# Recognition of a DUF4939 domain by a helical minibinder

The surface covered in this study belongs to a DUF4939 domain-containing protein from Patellaria atrata CBS 101060. It includes one face of a long N-terminal helix, where aliphatic side chains lie among charged ones, and a patch on the helices further along the chain. The binder was a 72-residue, three-helix protein.

Target sequence: MSSAAANTKTDKEHIQALYKRISELENEGTRTAKVKEPAPYDGKRDELRGFLTQVRIYHKRIGLTDDSERVLDASAYLKGDALEWFEPIARDYLENSEEHQEDETVEIFKSFPKFEETLKNVFREVDEQ

Starting binder sequence: MPKAKSIISFLKSLLPLAPRNPKAVIVQLRFALRYIEKNLDKLDSEEIKELLKLAAEVIRAIEREQKKEKKQ

Co-folded model of the target and the binder:
Amino acid sequence: MSSAAANTKTDKEHIQALYKRISELENEGTRTAKVKEPAPYDGKRDELRGFLTQVRIYHKRIGLTDDSERVLDASAYLKGDALEWFEPIARDYLENSEEHQEDETVEIFKSFPKFEETLKNVFREVDEQ
Amino acid sequence: MPKAKSIISFLKSLLPLAPRNPKAVIVQLRFALRYIEKNLDKLDSEEIKELLKLAAEVIRAIEREQKKEKKQ
């Protein structure tokens, strides 16, 4: 119970149980059909357009229309370099009320198109293809 | 460093939203859980325990709203 490794393993198992319960609630709610989630995006420039298309299709199919909710959801599919870029923005959003957030954080979380534009600027700014 | 108190406040803010927009709360809850999971090594044990307890409370709030809809 005192070791960091043992504590982390138990906590990860607890988190997995919570994910499972969330999935059960989604299945109980309104729909029985499973919708394919976007593949996680790791910052590869030639995959960005496909990722954003998958996110938009997914949001349409699950009925997600609020932009701040869409940004929060989409950001959960970032990994690798993309997550590393987004993490300070997510930290600002999670740790501060809107009045105390950086202007960029506020703008990104209020507008899914702004989230897309910002991501494109970072990962497609230079044509390397 | 993650600030557990701010993450706690975020999760608490989801509780009153659960009856109004359970789909949106699920999205926000998944985001918070992924953030906690990726930062487990930066949070102490008591902070993690409280965060996961709050996440479970948000889940139960969604569950109560769905059961209310089925009875209606």

At the outset, the binder's second and third helices lay along target Ile15, Leu18, Tyr19, Ile22 and Leu25, while binder Phe10, Phe31 and Tyr35 gathered around target Leu94. All structures and outcomes here were computed, and none was measured in an assay. Each candidate was made from, and compared with, the best design so far, called the parent.

## 1. P16K

The P16K mutant showed greatly enhanced predicted binding. Pro16, in the binder's first helix, had made no steady contact, and Lys16 only grazed target Glu69. Elsewhere, binder Ser6, Leu17 and Lys23 gained contacts with target Leu94, Asp73 and Glu37, respectively. Proline cannot donate a backbone hydrogen bond, so its removal may have let the helix settle against the target, with the positive charge suiting an acidic neighbourhood. This candidate became the parent.

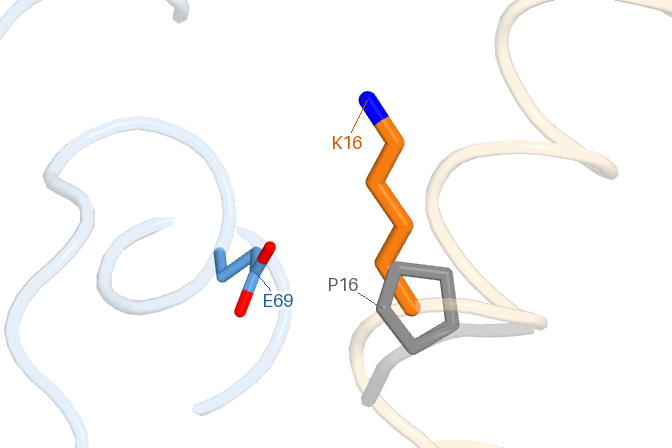
P16K near target Glu69, with the old binder laid onto the new pose; in the close-ups the old side chain is gray, the new one orange and target residues blue. These views use one predicted model apiece and draw its polar contacts as dashes; the text goes by what most predictions agree on, which may be fewer bonds.

## 2. K70R

Predicted affinity after K70R was essentially unchanged. Lys70, in the binder's third helix, had brushed target Glu28 and Thr32, whereas arginine formed a salt bridge with Glu28. An ion pair at the rim of an interface competes with water, which may explain the lack of gain. The parent was retained.

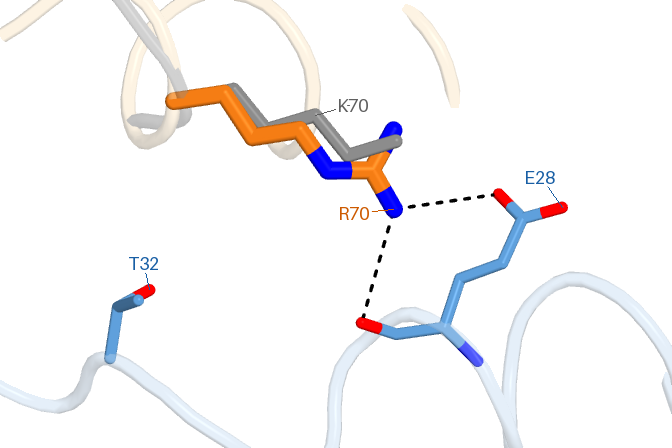
K70R with target Glu28 and Thr32.

## 3. N21R, L40Y, L52W

Following N21R, L40Y and L52W, the target was predicted to be bound far more weakly. In the binder's loop, Arg21 kept the asparagine's hydrogen bonds to target Tyr58 and Tyr77 and added salt bridges to target Glu37 and Asp73. However, binder Tyr40 lost the leucine's packing on target Asp11 and Lys12, and binder Trp52 exchanged target Ile15 for Leu18. The larger side chains may have fitted poorly, though none was tested alone. All were discarded.

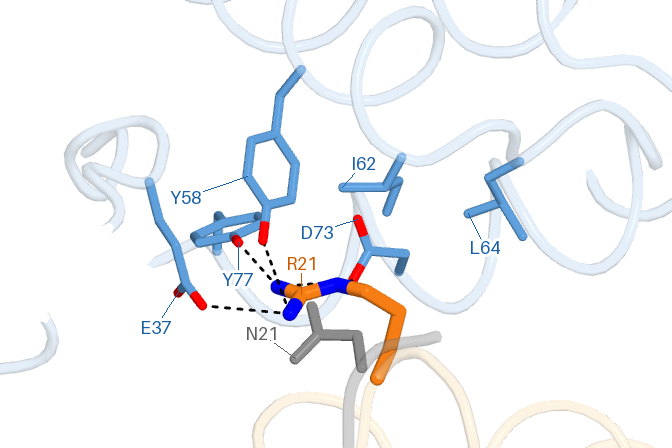
N21R with target Glu37, Tyr58, Ile62, Leu64, Asp73 and Tyr77.

## 4. Q28E, I59F

The Q28E, I59F mutant had sharply diminished predicted binding. In the binder's second helix, Glu28 still bonded to target Ser75, but its backbone partner changed from target Leu72 to Ala76. Unlike glutamine, a charged glutamate cannot donate a hydrogen bond to a carbonyl. In the third helix, Phe59 reached target Leu25 but gave up the isoleucine's contact with Leu18. Either change could have been costly, and the parent stood.

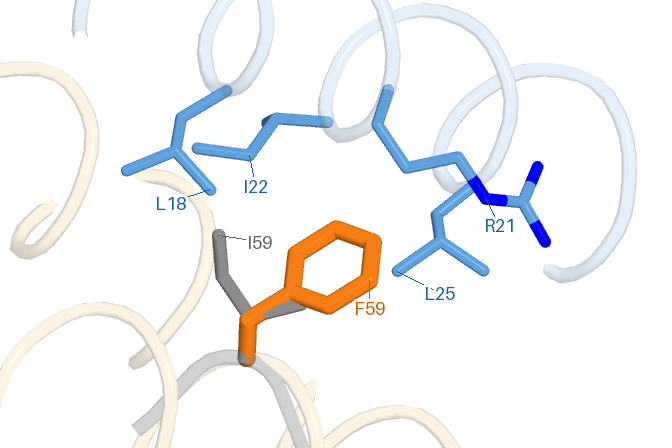
I59F with target Leu18, Arg21, Ile22 and Leu25.

## 5. N21D, E69K

Affinity after N21D and E69K was predicted to improve. The local contacts did not explain this: binder Asp21 lost the asparagine's hydrogen bonds and sat near the like charge of target Asp73, while binder Lys69 only skimmed target Lys34, much as the glutamate had. Further away, binder Ser6 gained a hydrogen bond to the backbone of target Leu94 and packed against Glu95 and Asn96. The gain could not be assigned to either mutation, and both were carried forward.

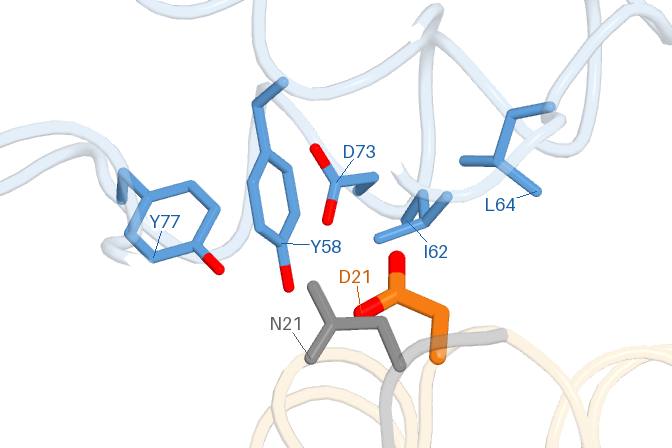
N21D with target Tyr58, Ile62, Leu64, Asp73 and Tyr77.

## 6. R30E, I48T, K69R

With R30E, I48T and K69R, the target was predicted to be bound about as well as by the parent. Binder Arg30 had bonded to target Ser23 and paired with Glu26; glutamate lost both interactions and placed like charges together. Binder Thr48 kept the contact with target Asp11, and binder Arg69 gained a backbone hydrogen bond with target Lys34. Either the Arg30 salt bridge contributed little or other changes offset its loss. The parent was kept.

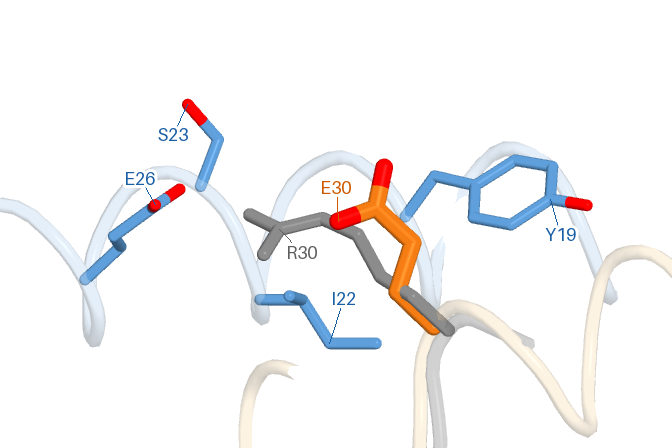
R30E with target Tyr19, Ile22, Ser23 and Glu26.

## 7. R20T, Q28N, L33A

Predicted binding of the R20T, Q28N, L33A mutant was greatly diminished. Binder Thr20 touched target Leu64 in place of the arginine's salt bridge to target Glu69. Binder Asn28 kept the bond to the backbone of target Leu72 but lost the one to Ser75. Binder Ala33 still met target Leu18 and Tyr19, presumably burying less surface than leucine. Every side chain had been shortened, and their separate costs were unresolved. None was adopted.

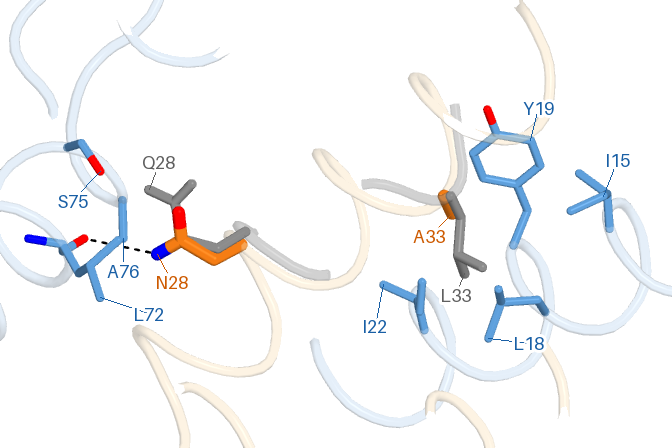
L33A and Q28N with target Ile15, Leu18, Tyr19, Ile22, Leu72, Ser75 and Ala76.

## 8. Q28N, K69I

Computed affinity after Q28N and K69I was reduced. Binder Asn28 again lost the glutamine's hydrogen bond to target Ser75 and its packing on Leu72. Binder position 69 merely traded a glancing contact with target Lys34 for one with Thr32. The shorter amide seemed the likelier cause, although it was not isolated here. The parent stayed.

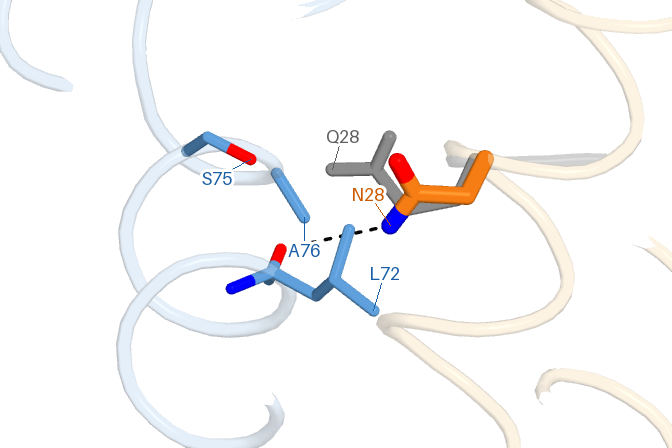
Q28N with target Leu72, Ser75 and Ala76.

## 9. K3S, K23L, Q66I

Following K3S, K23L and Q66I, the target was predicted to be bound better than by the parent. Binder Ser3, like the lysine, hardly engaged the target. Binder Leu23 gave up a salt bridge with target Glu37 and packed on Glu26 and Gly29. Binder Ile66 lost a hydrogen bond to the backbone of target Leu25 but covered Leu25, Glu28 and Gly29.

Glycine leaves the helix backbone exposed, so these nonpolar side chains may have found a close fit around target Gly29. Binder Asp21 also gained a hydrogen bond to target Tyr58. The mutations shared the credit and together defined the new parent.

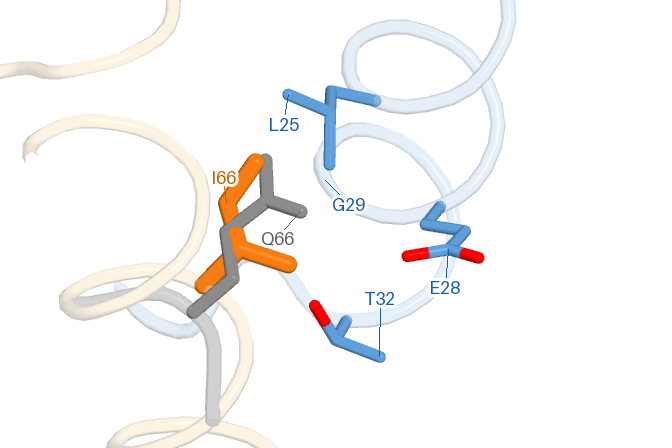
Q66I with target Leu25, Glu28, Gly29 and Thr32.

## 10. I26L, Q28N

The I26L, Q28N mutant showed diminished predicted binding. Binder Leu26 covered target Ile22, Leu25 and Glu26, just as isoleucine had. Binder Asn28, a methylene shorter than glutamine, once more held the backbone of target Leu72 without bonding to Ser75. The pair was rejected.

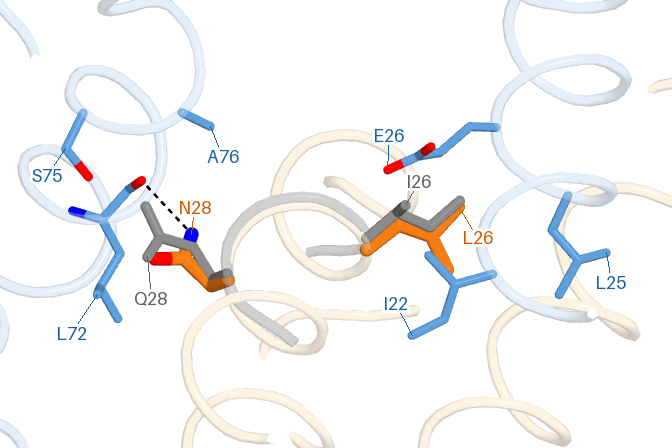
I26L and Q28N with target Ile22, Leu25, Glu26, Leu72, Ser75 and Ala76.

## 11. S6A

Modelled affinity after S6A was about the same. Ser6, in the binder's first helix, had hydrogen-bonded to the backbone of target Leu94 and Asn96. Alanine lost those bonds but still packed on target Glu95 and Asn96, suggesting that a small side chain sufficed without the hydroxyl. The parent retained serine.

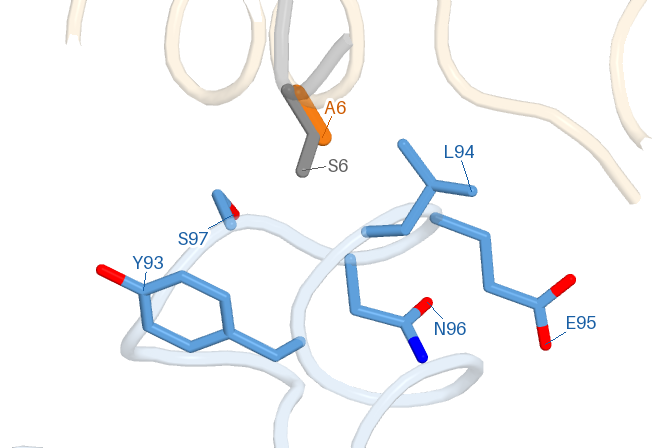
S6A with target Tyr93, Leu94, Glu95, Asn96 and Ser97.

## 12. I26L

With I26L alone, the target was predicted to be bound about as well as before. Both isomers packed on target Ile22, Leu25 and Glu26, so this patch appeared indifferent to where the side chain branched. By comparison, the loss in candidate 10 pointed to Q28N. The parent was unchanged.

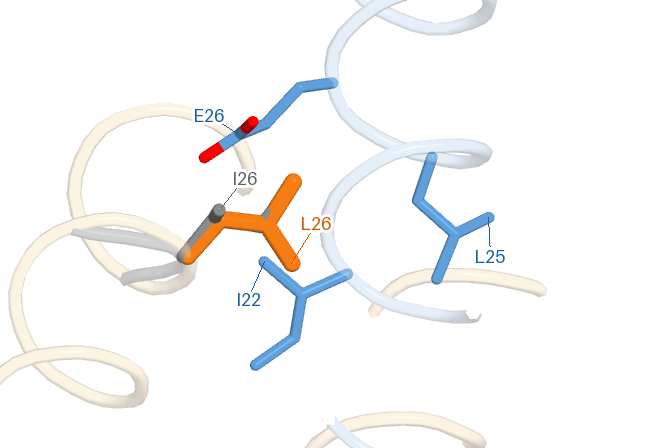
I26L with target Ile22, Leu25 and Glu26.

## 13. D21H, L23K

The D21H, L23K mutant had much poorer predicted binding. Binder Asp21 had bonded to target Tyr58 and Tyr77, despite the nearby negative charges of target Glu37 and Asp73. Histidine left this site for target Glu69 and Leu72. Binder Lys23 regained its salt bridge to target Glu37 but lost the leucine's packing, and binder Ser6 lost its backbone partners. Since earlier parents had carried Lys23, displacement of the loop by histidine was a plausible, unproven cause. Neither mutation was kept.

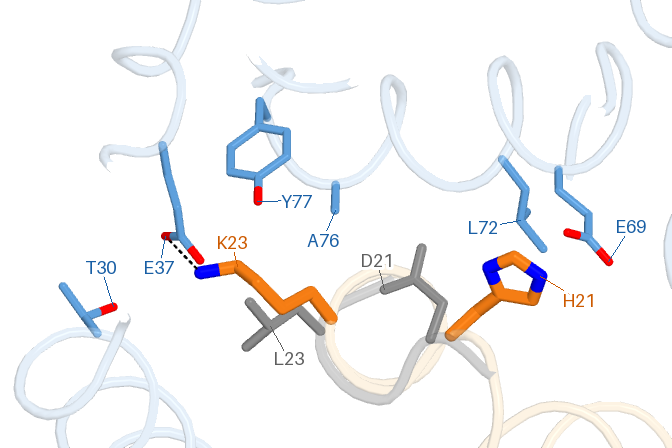
D21H and L23K with target Thr30, Glu37, Glu69, Leu72, Ala76 and Tyr77, the old binder laid onto the new pose.

## 14. I7T, V27K, Q28N

Predicted affinity after I7T, V27K and Q28N was reduced. Binder Thr7 stayed on target Leu94 and added a hydrogen bond between the backbones, while binder Lys27 stayed on target Ala76 and bonded to its backbone. Binder Asn28 again missed target Ser75, and binder Tyr35 lost its bond to target Glu95. Q28N could have accounted for the decline, leaving the other mutations' effects uncertain. The parent stood.

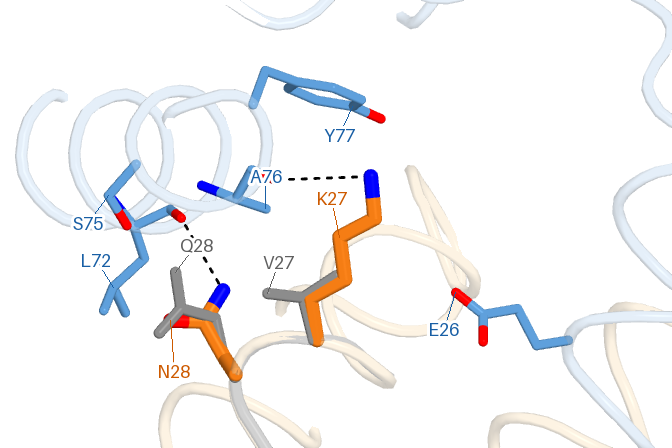
Q28N and V27K with target Glu26, Leu72, Ser75, Ala76 and Tyr77.

## 15. I7M, S13W, F31L

Following I7M, S13W and F31L, the target was expected to be bound far more weakly. Binder Trp13 spread over target Ser68, Glu69, Leu72 and Tyr93, where serine had only brushed Leu72. Yet binder Met7 lost hold of target Leu94, and binder Leu31 kept none of the phenylalanine's contacts with target Ala90, Arg91 and Leu94. The indole may have propped the surfaces apart, or the other replacements may have failed to fill the space around Leu94. The set was discarded.

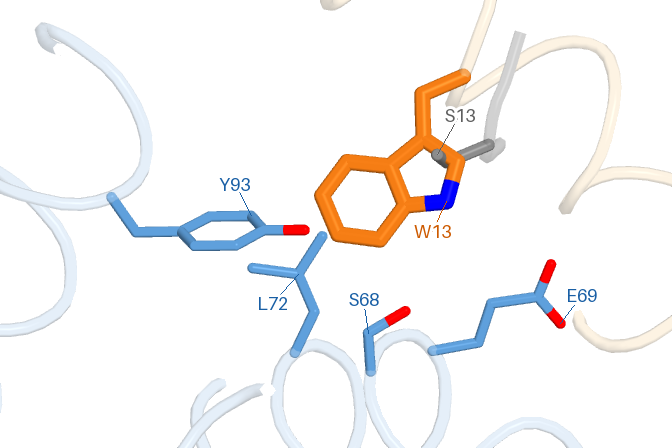
S13W with target Ser68, Glu69, Leu72 and Tyr93.

## 16. L17A, L33Y, Y35L

Predicted binding of the L17A, L33Y, Y35L mutant was severely diminished. The complex could not be modelled reliably, so no new contacts could be assigned. In the parent, binder Leu17 had rested on target Leu64 and Asp73, binder Leu33 on target Leu18 and Tyr19, and binder Tyr35 on target Leu94 and Glu95. Disturbing these separate patches together may have been too much. The parent was retained.

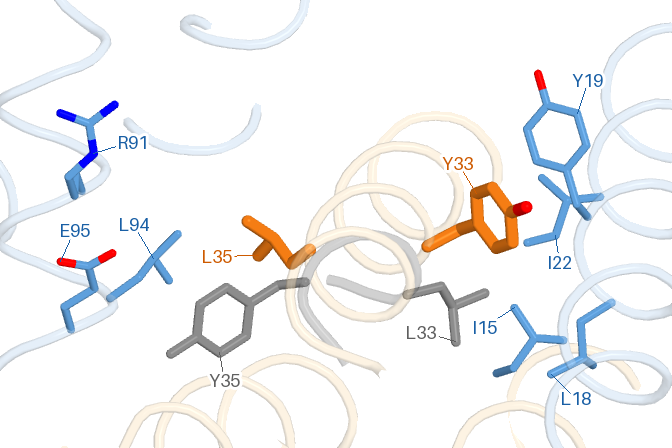
L33Y and Y35L with target Ile15, Leu18, Tyr19, Ile22, Arg91, Leu94 and Glu95.

## 17. P2E, I26L

Computed affinity after P2E and I26L was essentially unchanged. Pro2, at the binder's N-terminus, had only grazed target Glu95, and glutamate made no lasting contact. Binder Leu26 again reproduced the isoleucine's packing. The terminus appeared to contribute little, and the parent stayed.

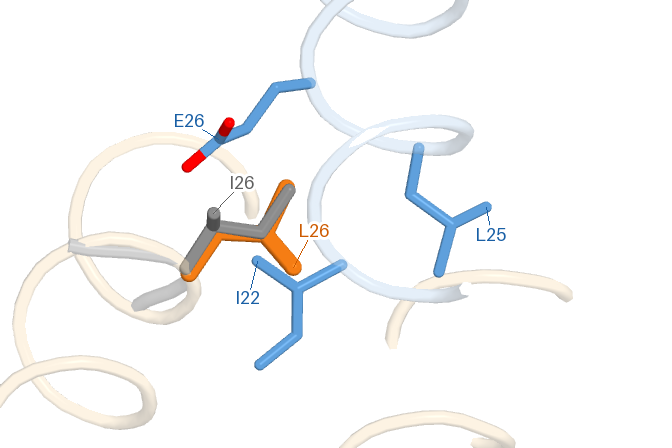
I26L with target Ile22, Leu25 and Glu26.

## 18. R20H

With R20H, the target was predicted to be bound about as well as by the parent. Arg20, in the binder's first helix, lay against target Ile62 and Leu64 in this parent. Histidine kept the Leu64 contact and hydrogen-bonded to the Ile62 backbone, apparently an even exchange. It was not adopted.

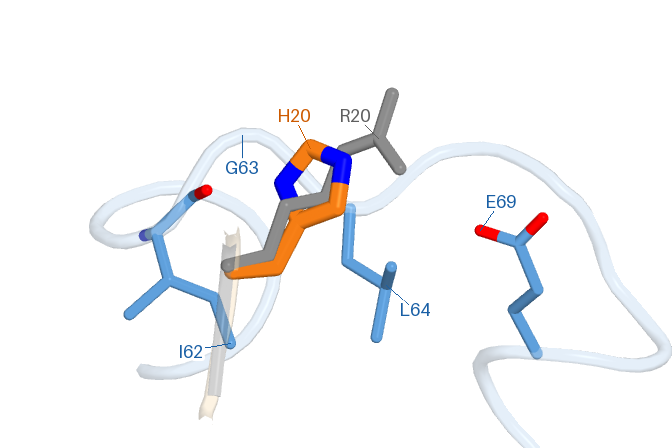
R20H with target Ile62, Gly63, Leu64 and Glu69.

## 19. L17D, L23K, A24V

The L17D, L23K, A24V mutant showed greatly diminished predicted binding, and the binder shifted on the target. Binder Asp17 and Lys23 made no steady contacts, forfeiting the leucines' packing. Binder Ala24 had nestled against target Asp73 and Tyr77, but valine lay by target Glu69 instead. Repulsion between binder Asp17 and target Asp73, or crowding by the branched valine, may have dislodged this region. The parent was kept.

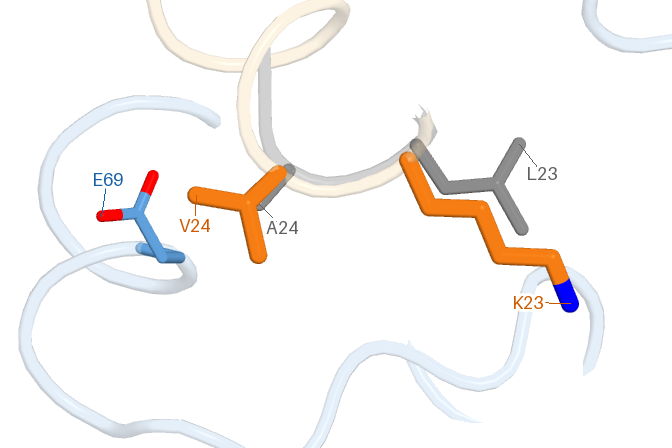
L23K and A24V with target Glu69, the old binder laid onto the new pose.

## What the target wants from a binder

The best design was candidate 9, which carried K3S, P16K, N21D, K23L, Q66I and E69K. Its interface was modelled with confidence, and its predicted binding far exceeded that of the starting binder.

Final binder sequence: MPSAKSIISFLKSLLKLAPRDPLAVIVQLRFALRYIEKNLDKLDSEEIKELLKLAAEVIRAIEREIKKKKKQ

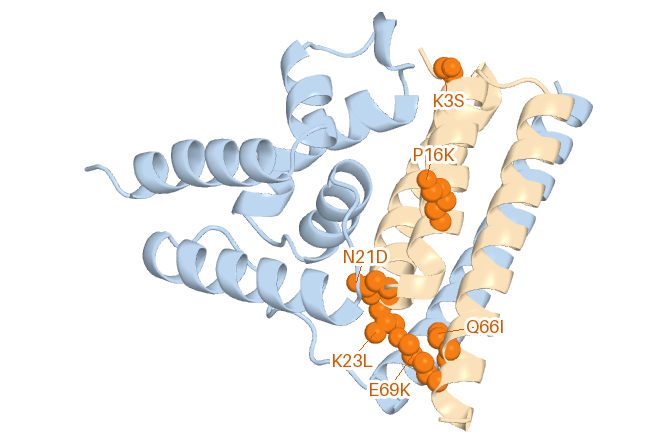
The final complex, with the target pale blue, the binder pale orange and side chains that differ from the start shown as orange spheres.

The predictions favored aliphatic side chains along the target's N-terminal helix, from Ile15 to Gly29. Binder Leu40, Leu52, Leu33, Ile59 and isoleucine or leucine at 26 supplied this packing, and Leu23 and Ile66 extended it. Around target Leu94, they favored keeping binder Ile7, Phe10, Phe31 and Tyr35. Much of this evidence came from combined mutations, and Phe10 was never varied.

The clearest individual preferences were for lysine over proline at binder position 16, and for glutamine over asparagine at 28, where it reached both target Ser75 and the Leu72 backbone. Near target Tyr58, Asp73 and Tyr77, the better models had binder Leu17, a compact hydrogen-bonding residue at 21 and a small Ala24. Binder positions 2, 6, 20 and 70 tolerated the replacements P2E, S6A, R20H and K70R.

The predictions argued against proline at binder position 16, shortening Gln28, and combinations that put aromatic rings in place of the packing leucines and Ile59 or stripped contacts from target Leu94. An added salt bridge or hydrogen bond was no guarantee of better predicted binding.